Engineer: The target is a secreted protein or lipoprotein from Actinophytocola oryzae, possibly a single domain of it: MTARFTQAWPRIRRMHVGCVAVALVTITACTSDPAIVAPSSTTPLSTLRPKAPMGVSAAELASRTAVESYTAMWMTMADVAETADWRSPRLSQHATGTALSTISRGIYLDHTNGWVSRGRPALSPSVAGVEPTDKPTRVRITDCGDSTSWLKYDATTGQLVDDDPGGRRAITAVVDKQDNGAWMVSDFAVQELGSC

The starting binder is a nanobody: DVQLVESGGGVVQPGGSLRLSCVASGYISDLFFVGWYRQAPGKEREKVAHIYRGGNTIYADSAKGRFTISRDESKNTVYLQMNSLRPEDTAAYYCRALRYDTDDDYWGQGTLVTVSS

Co-folded model of the target and the binder:
Amino acid sequence: MTARFTQAWPRIRRMHVGCVAVALVTITACTSDPAIVAPSSTTPLSTLRPKAPMGVSAAELASRTAVESYTAMWMTMADVAETADWRSPRLSQHATGTALSTISRGIYLDHTNGWVSRGRPALSPSVAGVEPTDKPTRVRITDCGDSTSWLKYDATTGQLVDDDPGGRRAITAVVDKQDNGAWMVSDFAVQELGSC
Amino acid sequence: DVQLVESGGGVVQPGGSLRLSCVASGYISDLFFVGWYRQAPGKEREKVAHIYRGGNTIYADSAKGRFTISRDESKNTVYLQMNSLRPEDTAAYYCRALRYDTDDDYWGQGTLVTVSS
Repeated sequence: MTARFTQAWPRIRRMHVGCVAVALVTITACTSDPAIVAPSSTTPLSTLRPKAPMGVSAAELASRTAVESYTAMWMTMADVAETADWRSPRLSQHATGTALSTISRGIYLDHTNGWVSRGRPALSPSVAGVEPTDKPTRVRITDCGDSTSWLKYDATTGQLVDDDPGGRRAITAVVDKQDNGAWMVSDFAVQELGSC
Repeated sequence: DVQLVESGGGVVQPGGSLRLSCVASGYISDLFFVGWYRQAPGKEREKVAHIYRGGNTIYADSAKGRFTISRDESKNTVYLQMNSLRPEDTAAYYCRALRYDTDDDYWGQGTLVTVSS
């Protein structure tokens, strides 16, 4: 029962772990200007504006919102897969670009084969990066999705089409902030069964 | 790449039997399902029977009770045993396979079944 992430999306690169490239920071000497001004020395009180409220940085907020959108995309896909309604406008609620094309094609494949799905994948996403950290527009997510409780049935007979339990697949995803401020999954890749 | 070659079609009288074979060029255990479809002249292609990787079988209503799909992994072959044939079973019969973990879809060239007196 592994077509639950909609027929296996084999575009995954299982590439060797490339190098662990330690980012080498080259010093860019920025000579600055002279000191001008008087400063007030270190009284940090010259008009310092309040920093962001304690407790939530812009990067943390973007990360939380992106994980919510990422999770919602999969839950919506699972909901739509219950009837294999590949034209459902719900598929675009949290996905755009290549991600939307990918989930739509997966539901279309289910529809043309007469399959419906029940259940939901189990997710445990982690944030792998936020770019830029001070004004985020992109969050990268890694996950290990588990589809053992997300099963396919023949839509006409109600029979389980495959009793293979499915299982765990590594997922990478990119969530991008749109012009209207919404965070949408723009791309993802699902690796082979057992990749995590 | 999977290639599917059907055989076993022919002309048979009503009430007769035929066994179709579909030989695959790759391991059939790597396929999510193998199935038989048929297309009568002027009609849309329709599912007849599927056998899934885990062994589950699913039949169209028109095939239940008369047709049996099975597989022999040692011969890389899927069979369709067709009994109690009727003139309306006359069609080109196609083997189809879908690979596990991809959406690669493979079709055979078809084998003709004609049921007539």

Numbering runs sequentially along each chain, without an antibody scheme. What does the site look like?

Analyst: The structures and binding effects here are all computed, not measured. Binder Phe32, Phe33, Tyr52 and Leu98 gather around target Trp115, on a strand. The binder's CDR2 loop meets a target loop running from Leu160 to Asp164, while CDR3 reaches target Leu109, Asn113 and Arg169. Binder framework residue Lys47 pairs with target Asp154.

Engineer: Take Asp101 to Lys, in CDR3. The aspartate forms a salt bridge with target Arg169.

Analyst: The edit is predicted to be strongly deleterious, and the starting design remains the incumbent. The candidate has no reliable pose, but a positive charge facing an arginine probably turns attraction into repulsion.

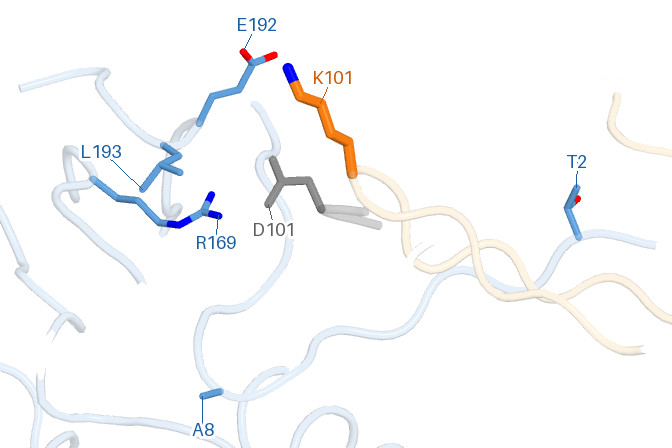
Asp101 to Lys near target Arg169 and Glu192, with the old side chain gray, the new one orange and target residues blue. The close-ups each come from a single predicted structure, whose polar contacts are dashed; the text follows the consensus of the predictions, so the two can differ.

Engineer: What about Tyr100 to Arg, next door? The tyrosine hydrogen-bonds to target Asp164.

Analyst: Predicted affinity increases, making this the incumbent. Arg100 forms a salt bridge with target Asp164. It also lies near the like charge of target Arg169, but pairing with the acidic loop seems to outweigh that.

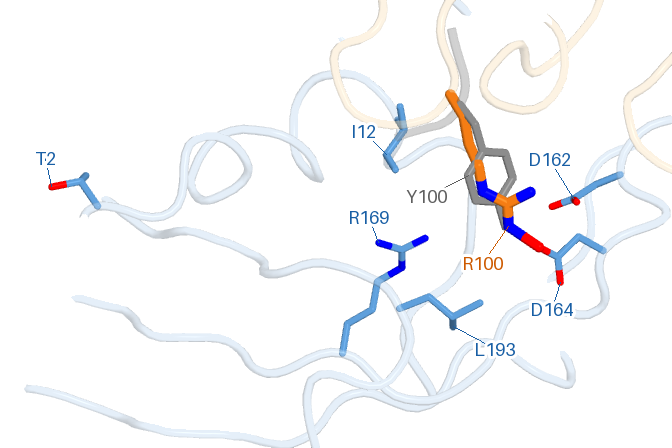
Tyr100 to Arg with target Asp162, Asp164 and Arg169.

Engineer: This candidate combines Leu98 to Ile and Arg99 to Tyr in CDR3. The leucine rests against target Trp115, and the arginine has no consistent partner.

Analyst: That is a large predicted loss, so neither is kept. No dependable pose emerges. Isoleucine branches closer to the backbone and may fit the tryptophan poorly, but either edit could be responsible.

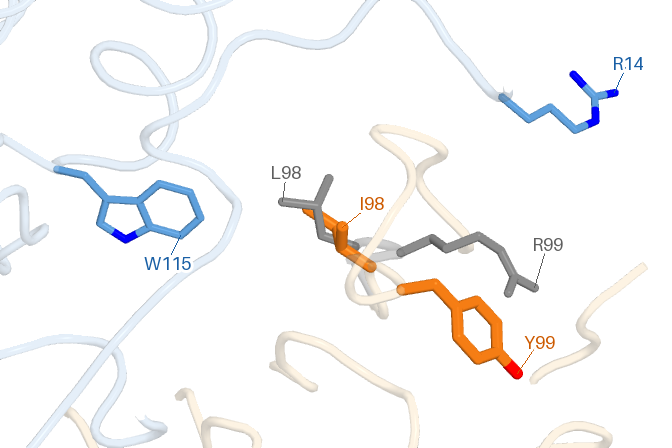
Leu98 to Ile and Arg99 to Tyr with target Arg14 and Trp115.

Engineer: And Asp103 to Leu? In the incumbent, this CDR3 aspartate lies against target Leu109.

Analyst: It is predicted to be deleterious and is dropped. Leu103 keeps that contact and adds target Thr2 and Thr6, so packing doesn't explain the result. The charge may matter, since the aspartate pairs with target Arg105 in the starting model.

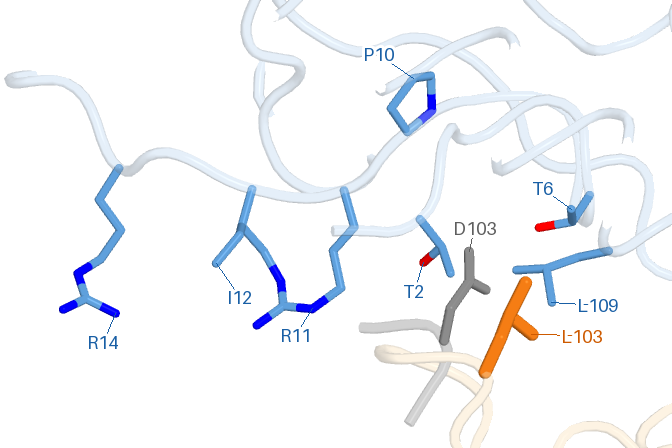
Asp103 to Leu with target Thr2, Thr6 and Leu109.

Engineer: Consider Thr57 to Tyr in CDR2 with Asp104 to Trp in CDR3. The threonine's backbone hydrogen-bonds to target Gln159, while the aspartate touches nothing consistently.

Analyst: Predicted affinity decreases sharply, and the incumbent stands. The candidate cannot be placed with confidence. Either bulky ring might disturb its loop, and their effects cannot be separated.

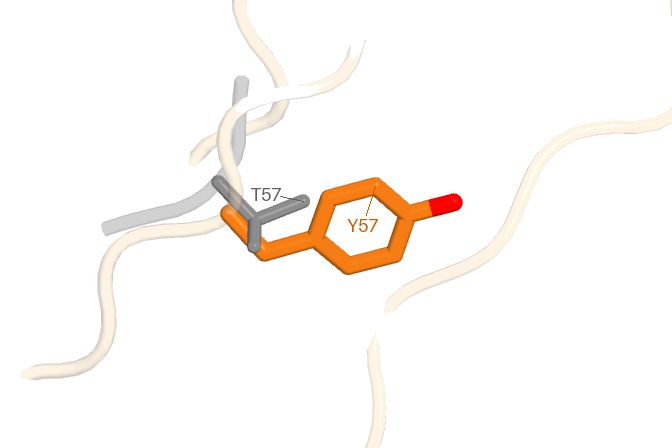
Thr57 to Tyr, with no target residue near enough to draw.

Engineer: How does Thr102 to Ser fare? This CDR3 residue makes a backbone hydrogen bond to target Arg11.

Analyst: The edit is predicted to be neutral and isn't adopted. The pose moves, and Ser102 only grazes target Thr2 and Arg4. The threonine's methyl group apparently contributes little.

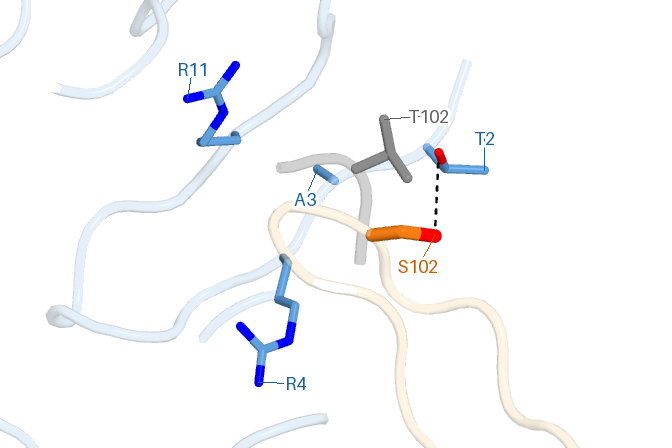
Thr102 to Ser with target Thr2, Arg4 and Arg11.

Engineer: In CDR2, Tyr52 hydrogen-bonds to target Trp115 and packs against both it and target Val161. What happens with Tyr52 to His?

Analyst: It is predicted to be severely damaging, so the tyrosine stays. There is no trustworthy pose to inspect. Histidine is shorter and more polar, and probably cannot supply the same hydrogen bond and hydrophobic cover together.

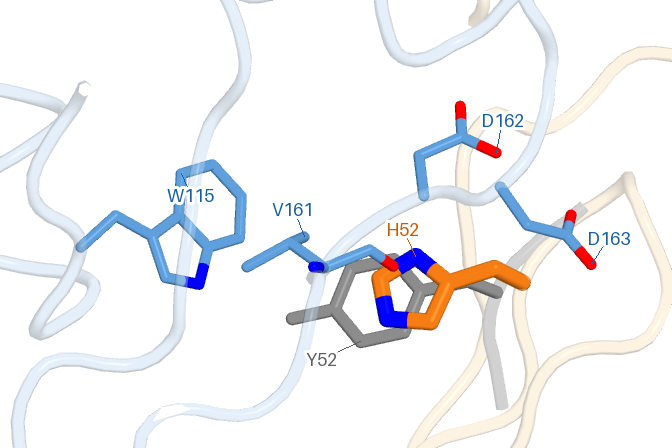
Tyr52 to His with target Trp115 and Val161.

Engineer: Now Asp101 to Asn. In this incumbent, the aspartate only brushes target Phe5, Trp9 and Arg169.

Analyst: The result is a predicted loss, and Asp101 stays. The asparagine makes faint contacts with target Arg4 through Gln7, while binder Phe32 loses its packing on target Asp162. Removing the charge costs less than reversing it, which suggests that an acid suits this spot even when its contact with target Arg169 is loose.

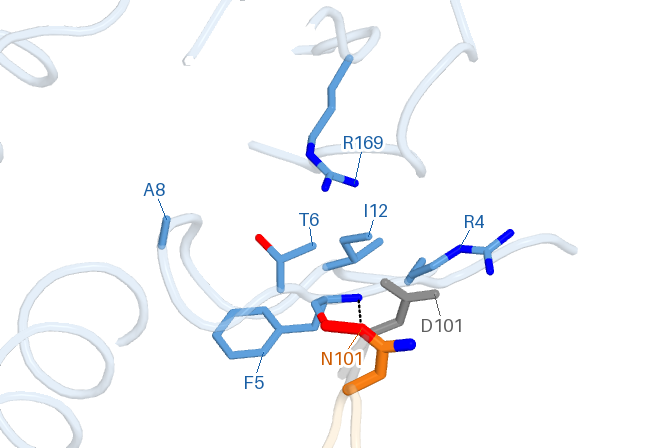
Asp101 to Asn with target Arg4, Phe5, Thr6 and Arg169.

Engineer: What of Phe33 to Ala, in CDR1? The ring sits against target Trp115.

Analyst: Predicted affinity decreases, leaving the incumbent in place. The pose is uncertain, but a methyl group would likely leave a gap where the ring meets the tryptophan.

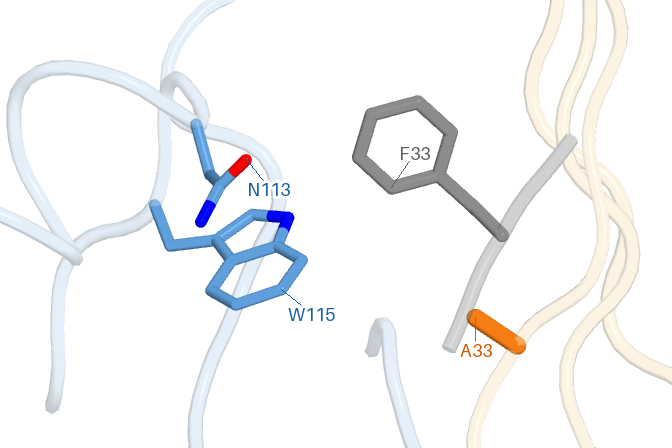
Phe33 to Ala with target Asn113 and Trp115.

Engineer: Here Asn56 to Thr, in CDR2, comes with Thr102 to Ser. The asparagine hydrogen-bonds to the backbone of target Leu160, and Thr102 has its backbone bond to target Arg11.

Analyst: The pair is predicted to be beneficial, and both edits enter the incumbent. Thr56 keeps the bond to target Leu160, while Ser102 just skims target Gln7. The serine alone is predicted to be neutral, so Thr56 is the likelier source, though the contacts don't show why.

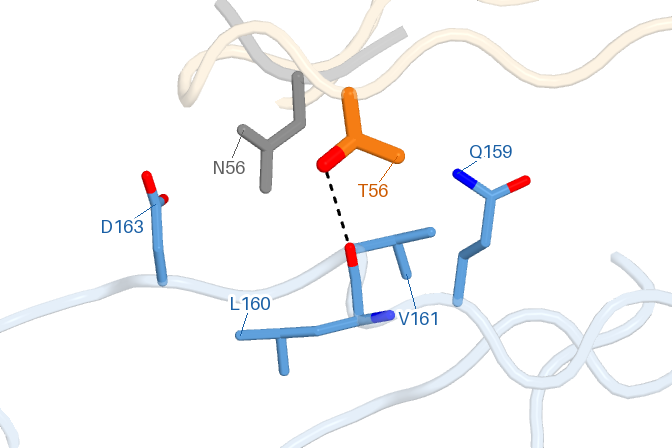
Asn56 to Thr with target Gln159, Leu160, Val161 and Asp163.

Engineer: How about Leu98 to Phe on its own? The leucine still packs against target Trp115.

Analyst: A predicted gain makes this candidate the incumbent. Phe98 keeps the contact, and its flat ring may match the tryptophan better than a branched aliphatic chain does. The pose also adjusts: binder Arg100 gains a salt bridge with target Asp162 and nears the like-charged target Lys152, while binder Asp103 loses a bridge with target Arg105.

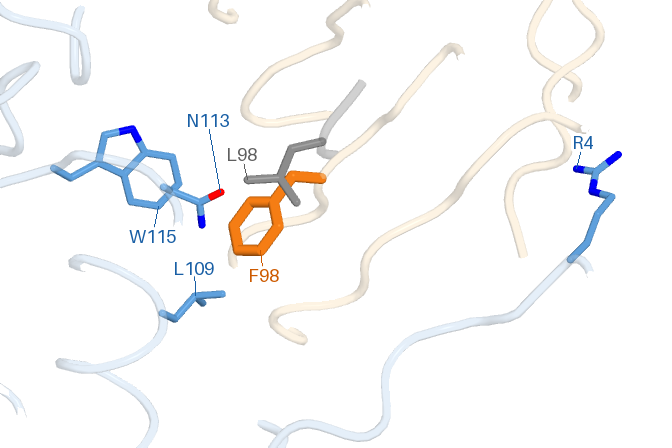
Leu98 to Phe with target Leu109, Asn113 and Trp115.

Engineer: Arg96, at the base of CDR3, hydrogen-bonds to target Asn113. What does Arg96 to Asn do?

Analyst: Predicted affinity falls steeply, so the arginine is retained. No convincing pose is found. Asparagine can form hydrogen bonds too, but it is probably too short to reach the same partner.

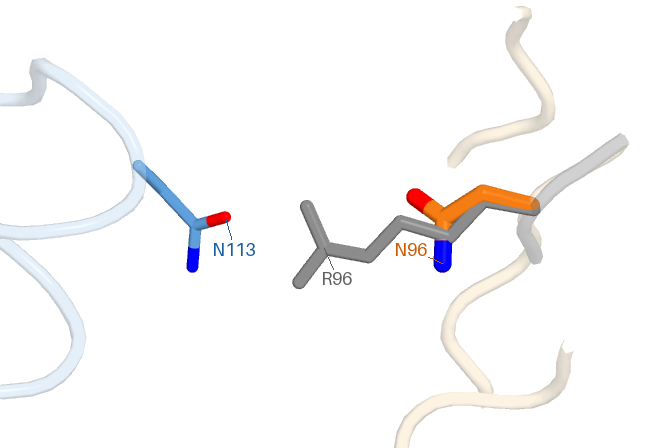
Arg96 to Asn, overlaid on the earlier pose, with target Asn113.

Engineer: Take Phe32 to Leu, in CDR1. The ring now contacts target Trp115, Lys152 and Asp162.

Analyst: The edit is predicted to be highly damaging and is discarded. Leu32 holds only target Trp115, and the binder repositions. Its Phe33 gains target Asn113, but its Arg53 stops packing on target Asp164, and its Gly54 and Gly55 lose backbone bonds to target Asp163. The broad ring may set the angle that seats CDR2 on the acidic loop.

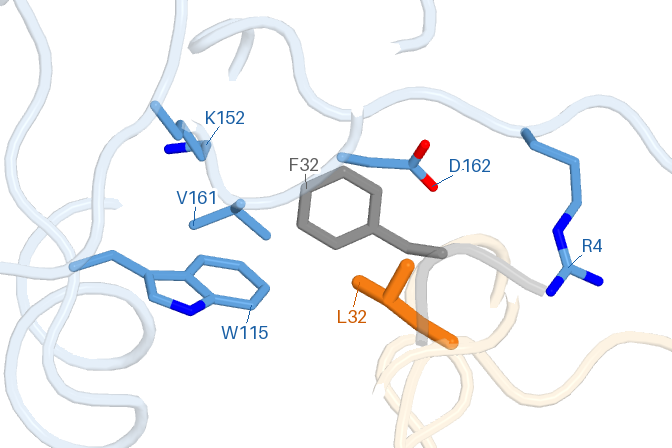
Phe32 to Leu with target Trp115, Lys152 and Asp162.

Engineer: And Gly54 to Asp? That CDR2 glycine hydrogen-bonds to target Asp163 through its backbone.

Analyst: It brings a large predicted loss, and the incumbent is unchanged. The pose is unresolved, but an acid beside target Asp162, Asp163 and Asp164 would probably be repelled. The turn may also need glycine's flexibility.

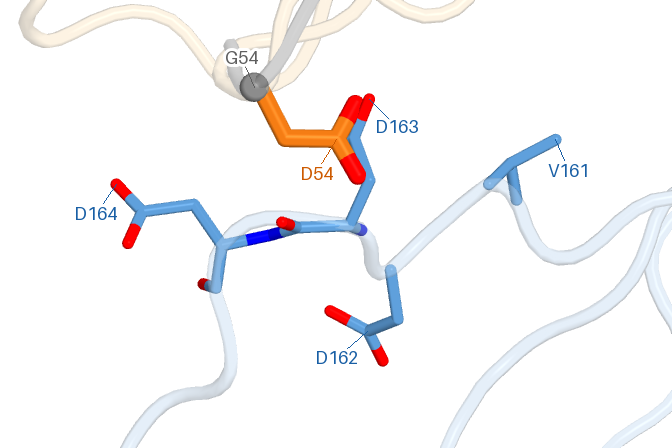
Gly54 to Asp, overlaid on the earlier pose, with target Val161 through Asp164.

Engineer: What about Thr56 to Tyr? The threonine now nestles against target Asp163, hydrogen-bonding through both backbone and side chain.

Analyst: This is predicted to be strongly deleterious, so Thr56 stays. The candidate lacks a credible pose. Asparagine and threonine both fit here, suggesting room for a compact polar group but not for a hydroxyl at the far end of a ring.

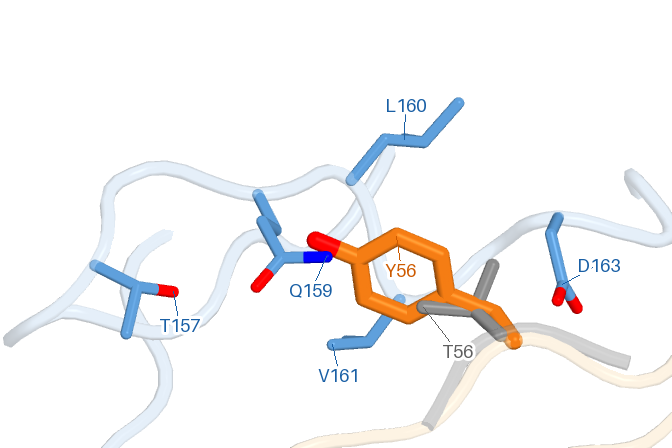
Thr56 to Tyr, overlaid on the earlier pose, with target Gln159, Leu160 and Asp163.

Engineer: This candidate pairs Phe32 to Lys with Ser102 to Ile. The phenylalanine spans target Trp115, Lys152 and Asp162, and the serine lightly touches target Arg11.

Analyst: Predicted affinity decreases, and neither edit is carried forward. Lys32 packs on target Trp115 and pairs with target Asp163, while Ile102 grazes target Arg105. In the altered pose, binder Arg100 bridges to target Asp164, but binder Gly55 and Thr56 lose their backbone bonds to target Asp163. The loosening of CDR2 resembles that with Leu32, which points toward the missing ring, although Ile102 may contribute.

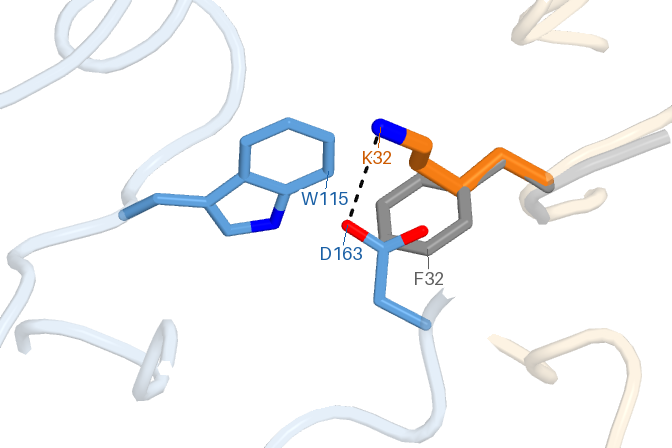
Phe32 to Lys, with the old binder overlaid on the new pose, near target Trp115 and Asp163.

Engineer: Suppose Phe32 to Leu comes with Ile58 to Leu. Phe32 has those same partners, and the CDR2 isoleucine packs on target Asp154, Gln159 and Val161.

Analyst: Together they are predicted to be damaging, though less so than Leu32 alone, and the incumbent holds. Leu32 retains only target Trp115, and Leu58 only target Asp154. The binder gains contacts with target Thr112 and Asn113, but its Arg53 and Gly54 let go of the acidic loop. The missing ring again seems the likely cause, and the contacts don't clearly explain the milder loss.

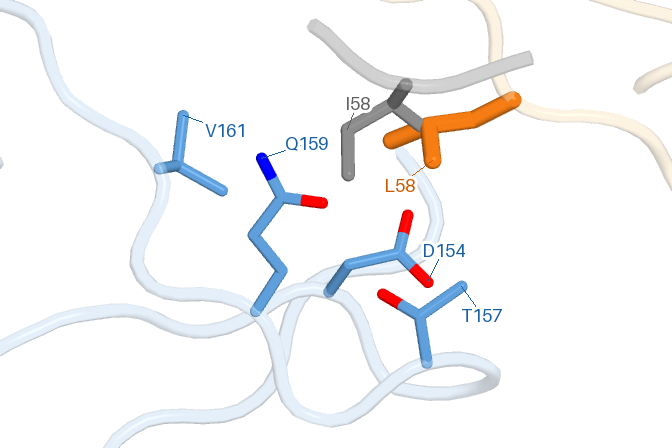
Ile58 to Leu with target Asp154, Gln159 and Val161.

Engineer: Which design comes out best overall?

Analyst: The one carrying Asn56 to Thr, Leu98 to Phe, Tyr100 to Arg and Thr102 to Ser. It shows a large predicted gain over the start, with moderate confidence in the modelled interface. Its sequence is: DVQLVESGGGVVQPGGSLRLSCVASGYISDLFFVGWYRQAPGKEREKVAHIYRGGTTIYADSAKGRFTISRDESKNTVYLQMNSLRPEDTAAYYCRAFRRDSDDDYWGQGTLVTVSS

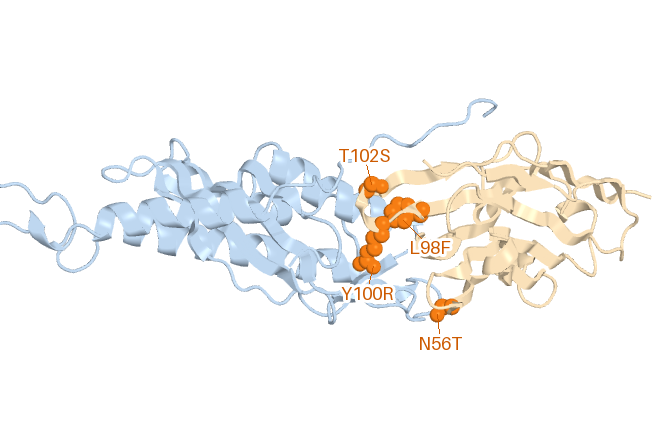
The final complex, with the target pale blue, the binder pale orange and side chains that differ from the start as orange spheres.

Engineer: What does this target want from a binder?

Analyst: The predictions favor aromatic rings around target Trp115, supplied by binder Phe32, Phe33, Tyr52 and Phe98, with the long binder Arg96 reaching target Asn113 nearby. Along the target's acidic loop, they favor a compact turn, with binder Gly54, Gly55 and Thr56 bonding to target Asp163. Positive charges flank that turn: binder Arg100 pairs with target Asp162, and binder Arg53, never edited, with target Asp164.

They also favor keeping binder Asp101 near target Arg169 and binder Asp103 beside target Leu109, while binder position 102 accepts serine or threonine. On the binder, they argue against shrinking the aromatic rings, shortening Arg96, placing an acid at 54 or a bulky ring at 56, and removing the negative charge at 101 or 103.